# Substitutions in a nanobody designed against a DUF1814 protein

The target was a DUF1814-containing protein from Pseudomonadota.

Target sequence: MAFRDTYRKQVALLVRVLPLIAEESCFALKGGTAINLFVRDMPRLSVAIDLTYAPVAPRAESLAAIDAAMKRIMARIQKAIPDAKINQAGSEGAITRLIVRQGGVQTKIEVTPVLRGCV

Starting nanobody, numbered sequentially: QVQLVESGGGLVQAGGSLRLSCAASRRTDSFLRMAWFRQAPGKEREFVAKILWSYDYTTYGDSVKGRFTISRDKGKNTVYLQMDSLKPEDTAVYYCAAKDLFNLGPFGGGYNYWGQGTQVTVSS

Modelled complex:
């Protein structure tokens, strides 16, 4: 099964990262469903964790909460997985994306701010 | 489908100790966390302890902090609850629960698998 080593490494990284994200109650999986893990004999492997910010709040307040939560997630990952490398990106002064790399595989964590202020 | 089987319950005097075990029926490579809950007669089920499966990060309910310790042995697919300084208030059925990567719901929500429970009775 050596030719499945990348898949096994990818699953292992997801299993290590997901609980650390789950500590942030303000995020939900986009669509409210499970992350899909796929290989060729199944649907495509997903290497991205797509989140939405669940609270209804003004844009500036939401972005500040997202930034704080993403910083906490990054700190937890760095403590739990010391050899991981983390790149961050964002908009309007808030971190909205983390790319976590370890052992030749990576996982993207991305938060889409959902604005409900027009209702 | 995963079966969780608890063991180690029984009758013990106040101040005593018990160690609960919960074995999963298959390999736990995809488990995100395991936890212990308890339910006394006439009360709602109460969170006791959880452990993140990939690393020994533990969280405890306030009523058991400092007295109970959750641990795991990944090679045996087993989670443990060491219960020290037991009190009559700890009398309950103790349930094991697990969350799996391949059966995710909302983050922070629930557990996919539950054991049938083991009785712990602490006498004065």
């Amino acid at each position: 099964m050596a030719f499945r080593d990348t898949y096994r490494k990818q699953v292992a990284l997801l299993v290590r990262v997901l609980p650390l994200i789950a500590e942030e109650s303000c995020f939900a999986l986009k669509g409210g469903t499970a992350i899909n893990l796929f290989v060729r004999d199944m649907p495509r492997l997903s290497v991205a964790i797509d989140l939405t910010y669940a609270p209804v709040a003004p844009r500036a307040e939401s972005l500040a909460a997202i930034d704080a939560a993403m910083k906490r997630i990054m700190a937890r990952i760095q403590k739990a997985i010391p050899d991981a490398k983390i790149n961050q990106a964002g908009s309007e002064g808030a971190i909205t994306r983390l790319i976590v790399r370890q052992g030749g595989v990576q996982t993207k964590i991305e938060v889409t701010p959902v604005l409900r202020g027009c209702v | 489908q995963v079966q969780l089987v608890e063991s180690g319950g029984g009758l013990v005097q106040a101040g005593g100790s018990l160690r609960l075990s919960c074995a999963a029926s298959r390999r736990t490579d995809s488990f995100l966390r395991m936890a212990w809950f308890r339910q006394a007669p006439g009360k709602e089920r109460e969170f006791v302890a959880k452990i993140l499966w990939s690393y020994d990060y533990t969280t405890y309910g306030d009523s058991v902090k400092g007295r109970f310790t959750i641990s795991r042995d990944k090679g045996k697919n087993t989670v443990y609850l060491q219960m020290d300084s037991l009190k009559p208030e700890d009398t309950a059925v103790y349930y094991c629960a697990a969350k799996d990567l391949f059966n995710l719901g909302p983050f922070g929500g629930g557990y996919n698998y539950w054991g049938q429970g083991t009785q712990v009775t602490v006498s004065s």

All structures and outcomes described here were computed, not measured in an assay.

## The CDR2 and CDR3 loops

The first design combined F102Y, G105S and F107R in CDR3. The starting nanobody had no reliable pose, so its contacts were unknown. The result was a predicted loss, and the variant's equally uncertain placement offered no explanation.

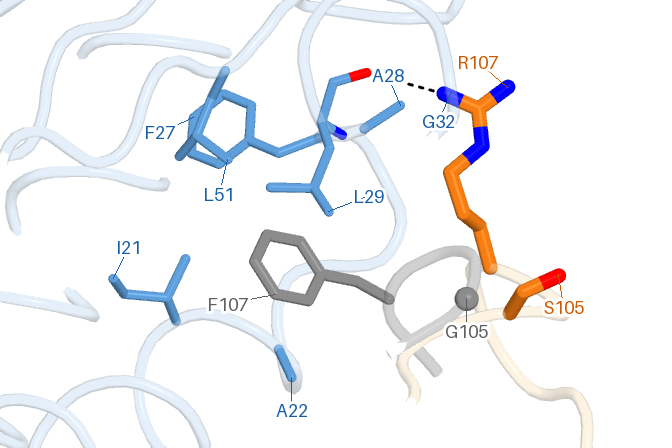
F107R and G105S near target Ile21, Phe27 and Leu29, with old side chains gray, new ones orange and target residues blue. The close-ups each come from a single predicted structure, whose polar contacts are dashed; the discussion ignores those that don't recur across predictions.

L52F and Y55Q in CDR2 were next paired with F107S, again on the unplaced starting nanobody. This too gave a predicted loss, with no dependable pose to interpret.

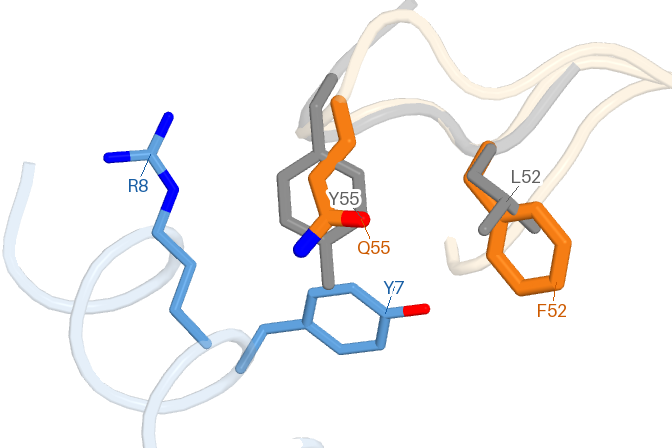
Y55Q and L52F with target Tyr7 and Arg8, the old binder superposed on the new pose.

F107I alone replaced the same CDR3 phenylalanine, whose partners were still undefined. A predicted gain made this the current lead. Ile107 settled against target Leu18, Ile21 and Leu29, suggesting that a hydrophobic patch could anchor the loop.

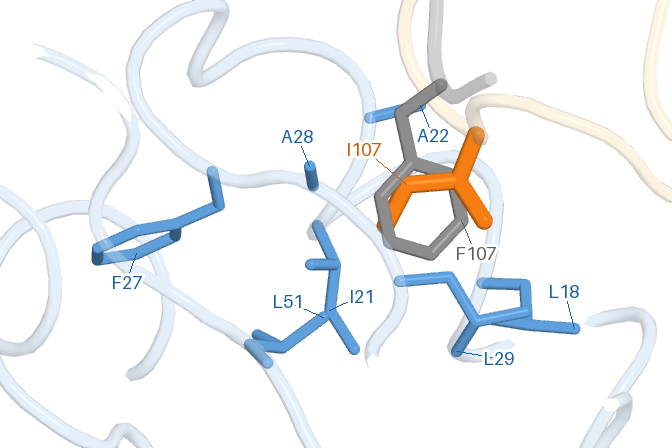
F107I among target Leu18, Ile21 and Leu29.

The next design added S54W, Y55I and P106Y. Ser54 had grazed target Val15 and Arg16, while Pro106 had no stable partner. Tyr55 had contacted target Arg16, Leu20 and Ala80 and hydrogen-bonded to the Arg16 backbone. All three substitutions were carried forward on a predicted gain. Trp54 rested on Val15 and Arg16, Ile55 kept the packing without the hydrogen bond, and Tyr106 remained unengaged. Binder Leu104 also reached target Ile35. Greater nonpolar coverage may have helped, although no substitution was isolated.

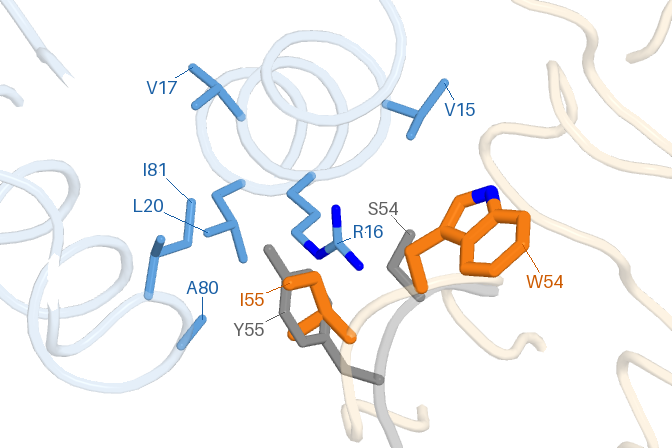
Y55I and S54W beside target Val15, Arg16, Leu20 and Ala80.

## CDR1 and CDR3 around the target's Val15 helix

D29E, S30V and L104K were tested together. In CDR1, Asp29 had brushed target Val11 and Val15, and Ser30 only Val15; in CDR3, Leu104 had lain against target Ile35. The predicted loss was large, and the nanobody could no longer be placed reliably. A charged lysine on a hydrophobic surface was one plausible cause.

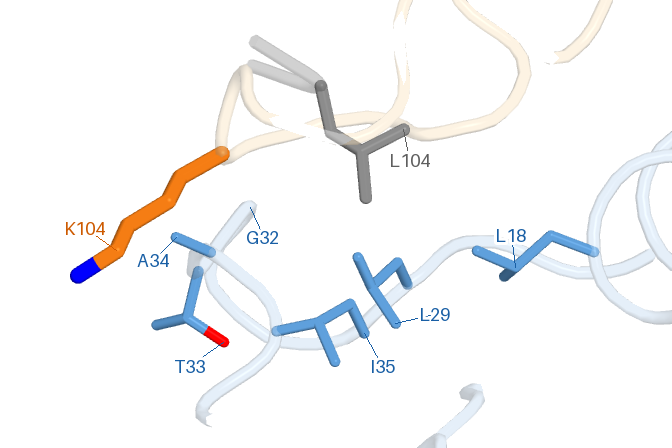
L104K near target Leu18, Leu29 and Ile35, the variant superposed on the earlier design's pose.

S30N, F31Y and L32I altered consecutive CDR1 residues. Ser30 and Phe31 had made marginal contact with target Val15, and Leu32 had covered Val15 and Pro19. A large predicted loss followed. With the pose unresolved, the contacts could not identify the cause.

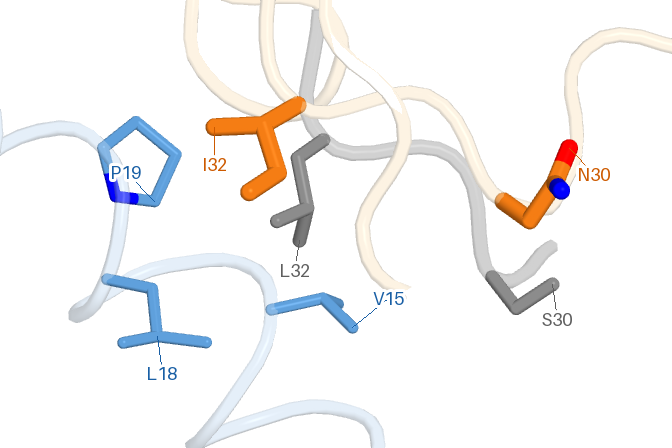
L32I and S30N beside target Val15, Leu18 and Pro19.

K99R, L101M and I107F all fell in CDR3, the last restoring the original phenylalanine. Lys99 had lacked a stable partner, Leu101 had touched target Val11, Leu14 and Val15, and Ile107 by now touched only target Leu29. The design showed a predicted gain and became the current lead.

The pose shifted, bringing Met101 against target Val15, Leu18 and Phe38, while Arg99 still had no steady contact. Phe107 lay among target Ile21, Ala22, Glu24, Ser25, Phe27, Leu29 and Leu51 and formed a backbone hydrogen bond with Phe27. The ring probably filled this pocket between helix and strands better than isoleucine. However, it had not sufficed in the starting design, and the credit could not be divided.

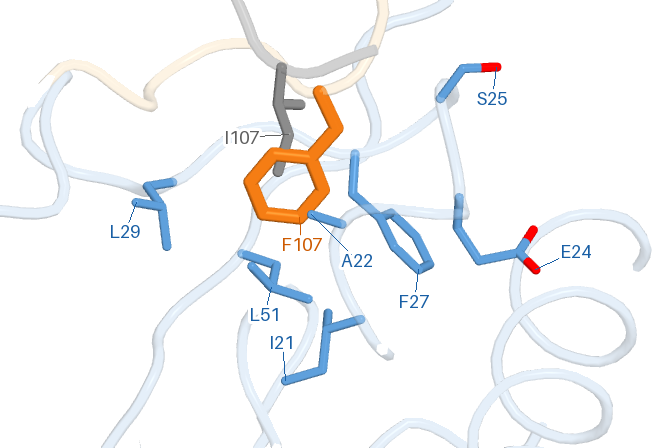
I107F among target Ile21, Phe27, Leu29 and Leu51, the old binder superposed on the new pose.

L32E was then combined with L104I. Leu32 had contacted target Leu18, Pro19 and Ala22; Leu104 had met Leu18 and shared a backbone hydrogen bond with target Ala34. The pair produced a predicted gain and was adopted. Ile104 preserved both interactions, whereas Glu32 touched only Pro19. Binder Arg33 gained a hydrogen bond to the Pro19 backbone, and binder Tyr57 met target Glu23. The benefit may therefore have come through neighboring residues.

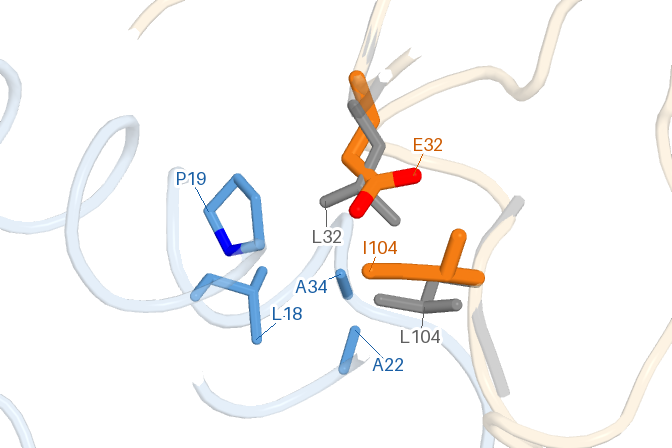
L104I and L32E with target Leu18, Pro19, Ala22 and Ala34.

## The helix–strand pocket and its surroundings

F107K and G108F changed the pocket-bound Phe107 and the adjacent glycine, which had skimmed target Ser25 and Phe27. The outcome was a large predicted loss. Lys107 made no lasting contact, and Phe108 took over the pocket. Binder Phe102 lost its backbone hydrogen bonds to target Thr33 and Ile35, and Tyr106 left target Ala54. Filling the pocket from the next position apparently pulled the loop out of register.

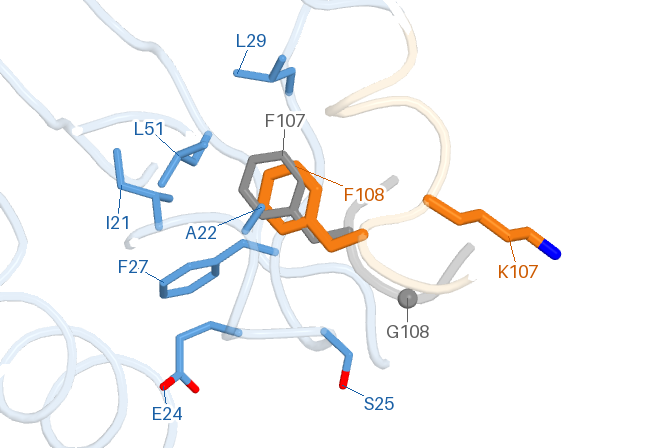
F107K and G108F near target Ile21, Phe27, Leu29 and Leu51.

Another design carried E32Q, R33F and L52H. Glu32 had touched target Pro19, and Leu52 both Pro19 and Leu20. Arg33 had bonded to the Pro19 backbone and formed a salt bridge with target Glu23. These substitutions brought a large predicted loss and left the pose uncertain. Phenylalanine could reproduce neither of the arginine's polar interactions, though the other changes may also have contributed.

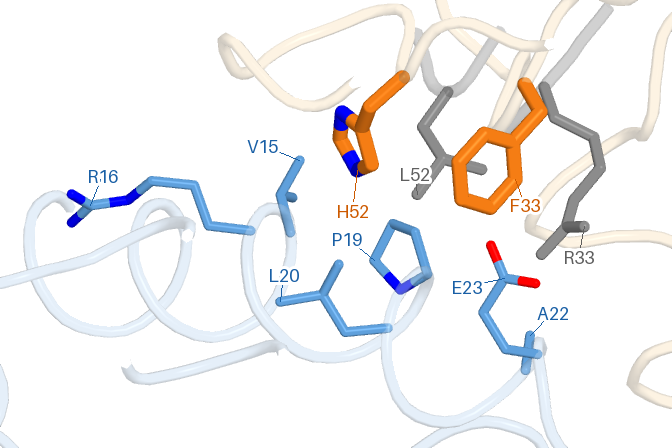
R33F and L52H beside target Pro19, Leu20 and Glu23.

I104L restored leucine where isoleucine had contacted target Leu18 and bonded through its backbone to Ala34. This yielded a predicted gain and a new current lead. The contacts were unchanged and did not explain it, although leucine, which branches farther from the backbone, may have suited the loop better. The reversal also pointed to L32E as the source of the earlier paired improvement.

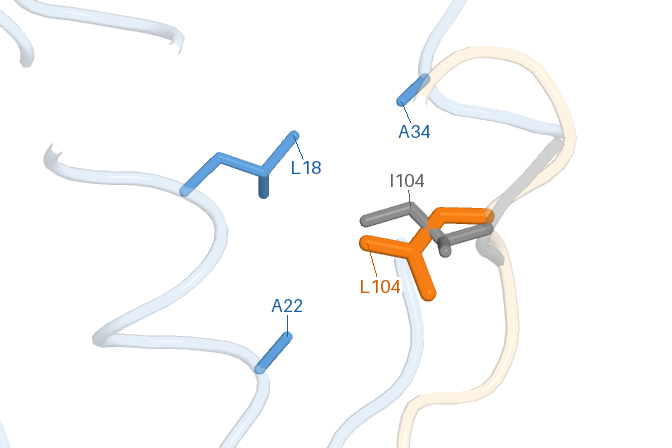
I104L with target Leu18, Ala22 and Ala34.

E32Y and F107Y introduced tyrosines in place of the glutamate on target Pro19 and the phenylalanine in the pocket. A large predicted loss resulted, and no credible pose remained. The nonpolar pocket may have been unable to accommodate a hydroxyl, but added bulk at binder position 32 could also have been responsible.

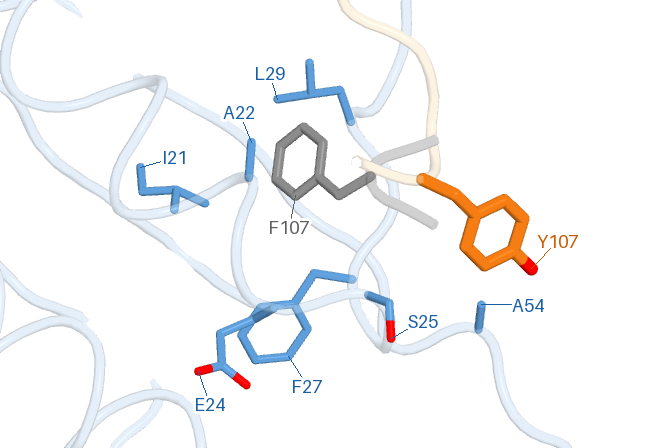
F107Y near target Ile21, Ala22, Phe27 and Leu29.

## Helical surfaces and the pocket rim

I55V shortened a CDR2 residue that had contacted target Arg16, Leu20, Ala80 and Ile81. Predicted binding was essentially unchanged, and the current lead was kept. Val55 gave up only Ile81, suggesting that this contact contributed little.

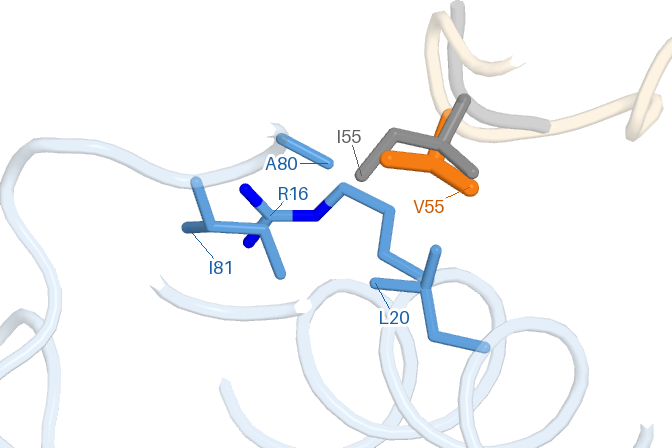
I55V among target Arg16, Leu20, Ala80 and Ile81.

M101L replaced the methionine spanning target Val15, Leu18, Pro19 and Phe38. Neither a predicted gain nor a loss emerged, so Met101 stayed. Leu101 retained only Phe38, implying that methionine's wider reach was dispensable here.

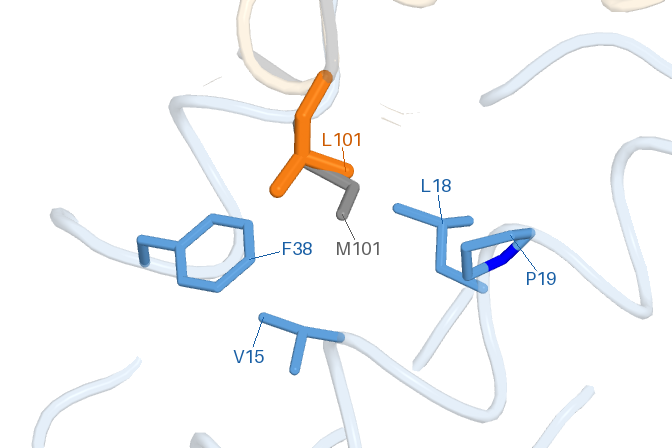
M101L with target Val15, Leu18, Pro19 and Phe38.

G108P substituted the glycine lying lightly against target Ser25 and Phe27. It caused a large predicted loss. Pro108 rested on Ser25, but binder Arg99 lost a hydrogen bond that it had by then formed to the target Ala22 backbone, and Tyr106 withdrew from target Ala28 and Ala54. Proline's rigid backbone probably distorted a loop that relied on glycine's flexibility.

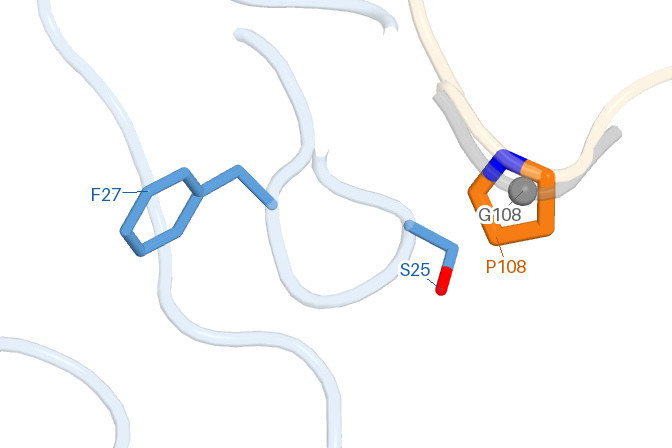
G108P beside target Ser25 and Phe27.

I55Y and T59I were combined in CDR2. Ile55 had contacted target Arg16, Leu20, Ala80 and Ile81, while Thr59 had only grazed target Glu23. The predicted loss was again large. Tyr55 regained the Arg16 backbone hydrogen bond but missed Ile81, and Ile59 remained peripheral. Binder Leu52 separated from target Leu20, and Tyr57 from Glu23. The larger ring may have displaced CDR2, although T59I could not be excluded.

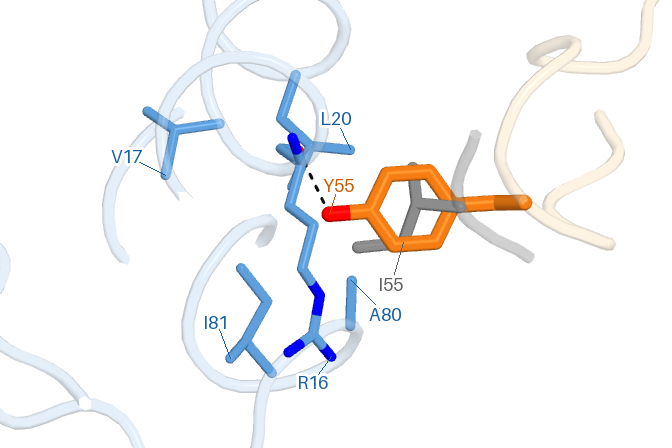
I55Y with target Arg16, Leu20, Ala80 and Ile81.

## The interface as a whole

The best design overall was the one obtained with I104L. It differed from the start by L32E, S54W, Y55I, K99R, L101M and P106Y, and showed a large predicted gain with a confidently modelled interface.

Final sequence: QVQLVESGGGLVQAGGSLRLSCAASRRTDSFERMAWFRQAPGKEREFVAKILWWIDYTTYGDSVKGRFTISRDKGKNTVYLQMDSLKPEDTAVYYCAARDMFNLGYFGGGYNYWGQGTQVTVSS

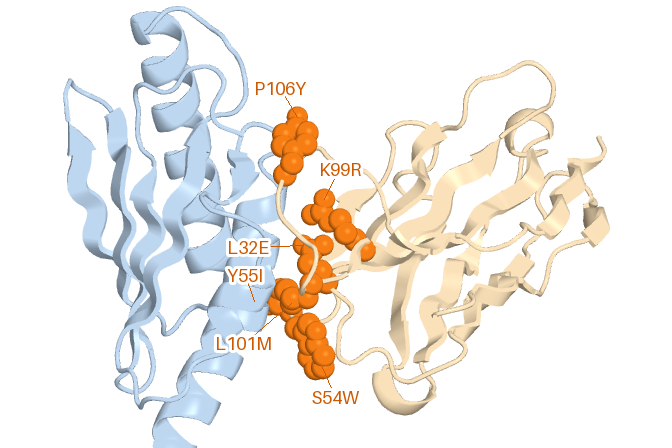
The final complex, with the target pale blue, the binder pale orange and side chains that differ from the start as orange spheres.

The predictions favored a CDR3 that placed Phe107 in the hydrophobic pocket formed by target Ile21, Ala22, Phe27, Leu29 and Leu51, followed by a flexible Gly108. Backbone hydrogen bonds appeared to hold this register, linking binder Phe102 and Leu104 to target residues 33–35, Gly105 to target Leu29, and Phe107 to target Phe27. Leucine was preferred to isoleucine at binder position 104, and either methionine or leucine served at 101.

Along the target's Val15 helix, the favored binder offered nonpolar Leu52, Trp54 and a compact isoleucine or valine at 55, with Glu32 beside target Pro19. Binder Arg33 and Lys50 supplied positive charge to target Glu23, Arg99 bonded to the target Ala22 backbone, and Tyr57 to target Arg76.

The predictions argued most directly against proline at binder position 108. Combined substitutions also cautioned against charged or hydroxyl-bearing residues at 107, lysine at 104, removal of Arg33 and a bulky ring at 55, although none of these was tested alone.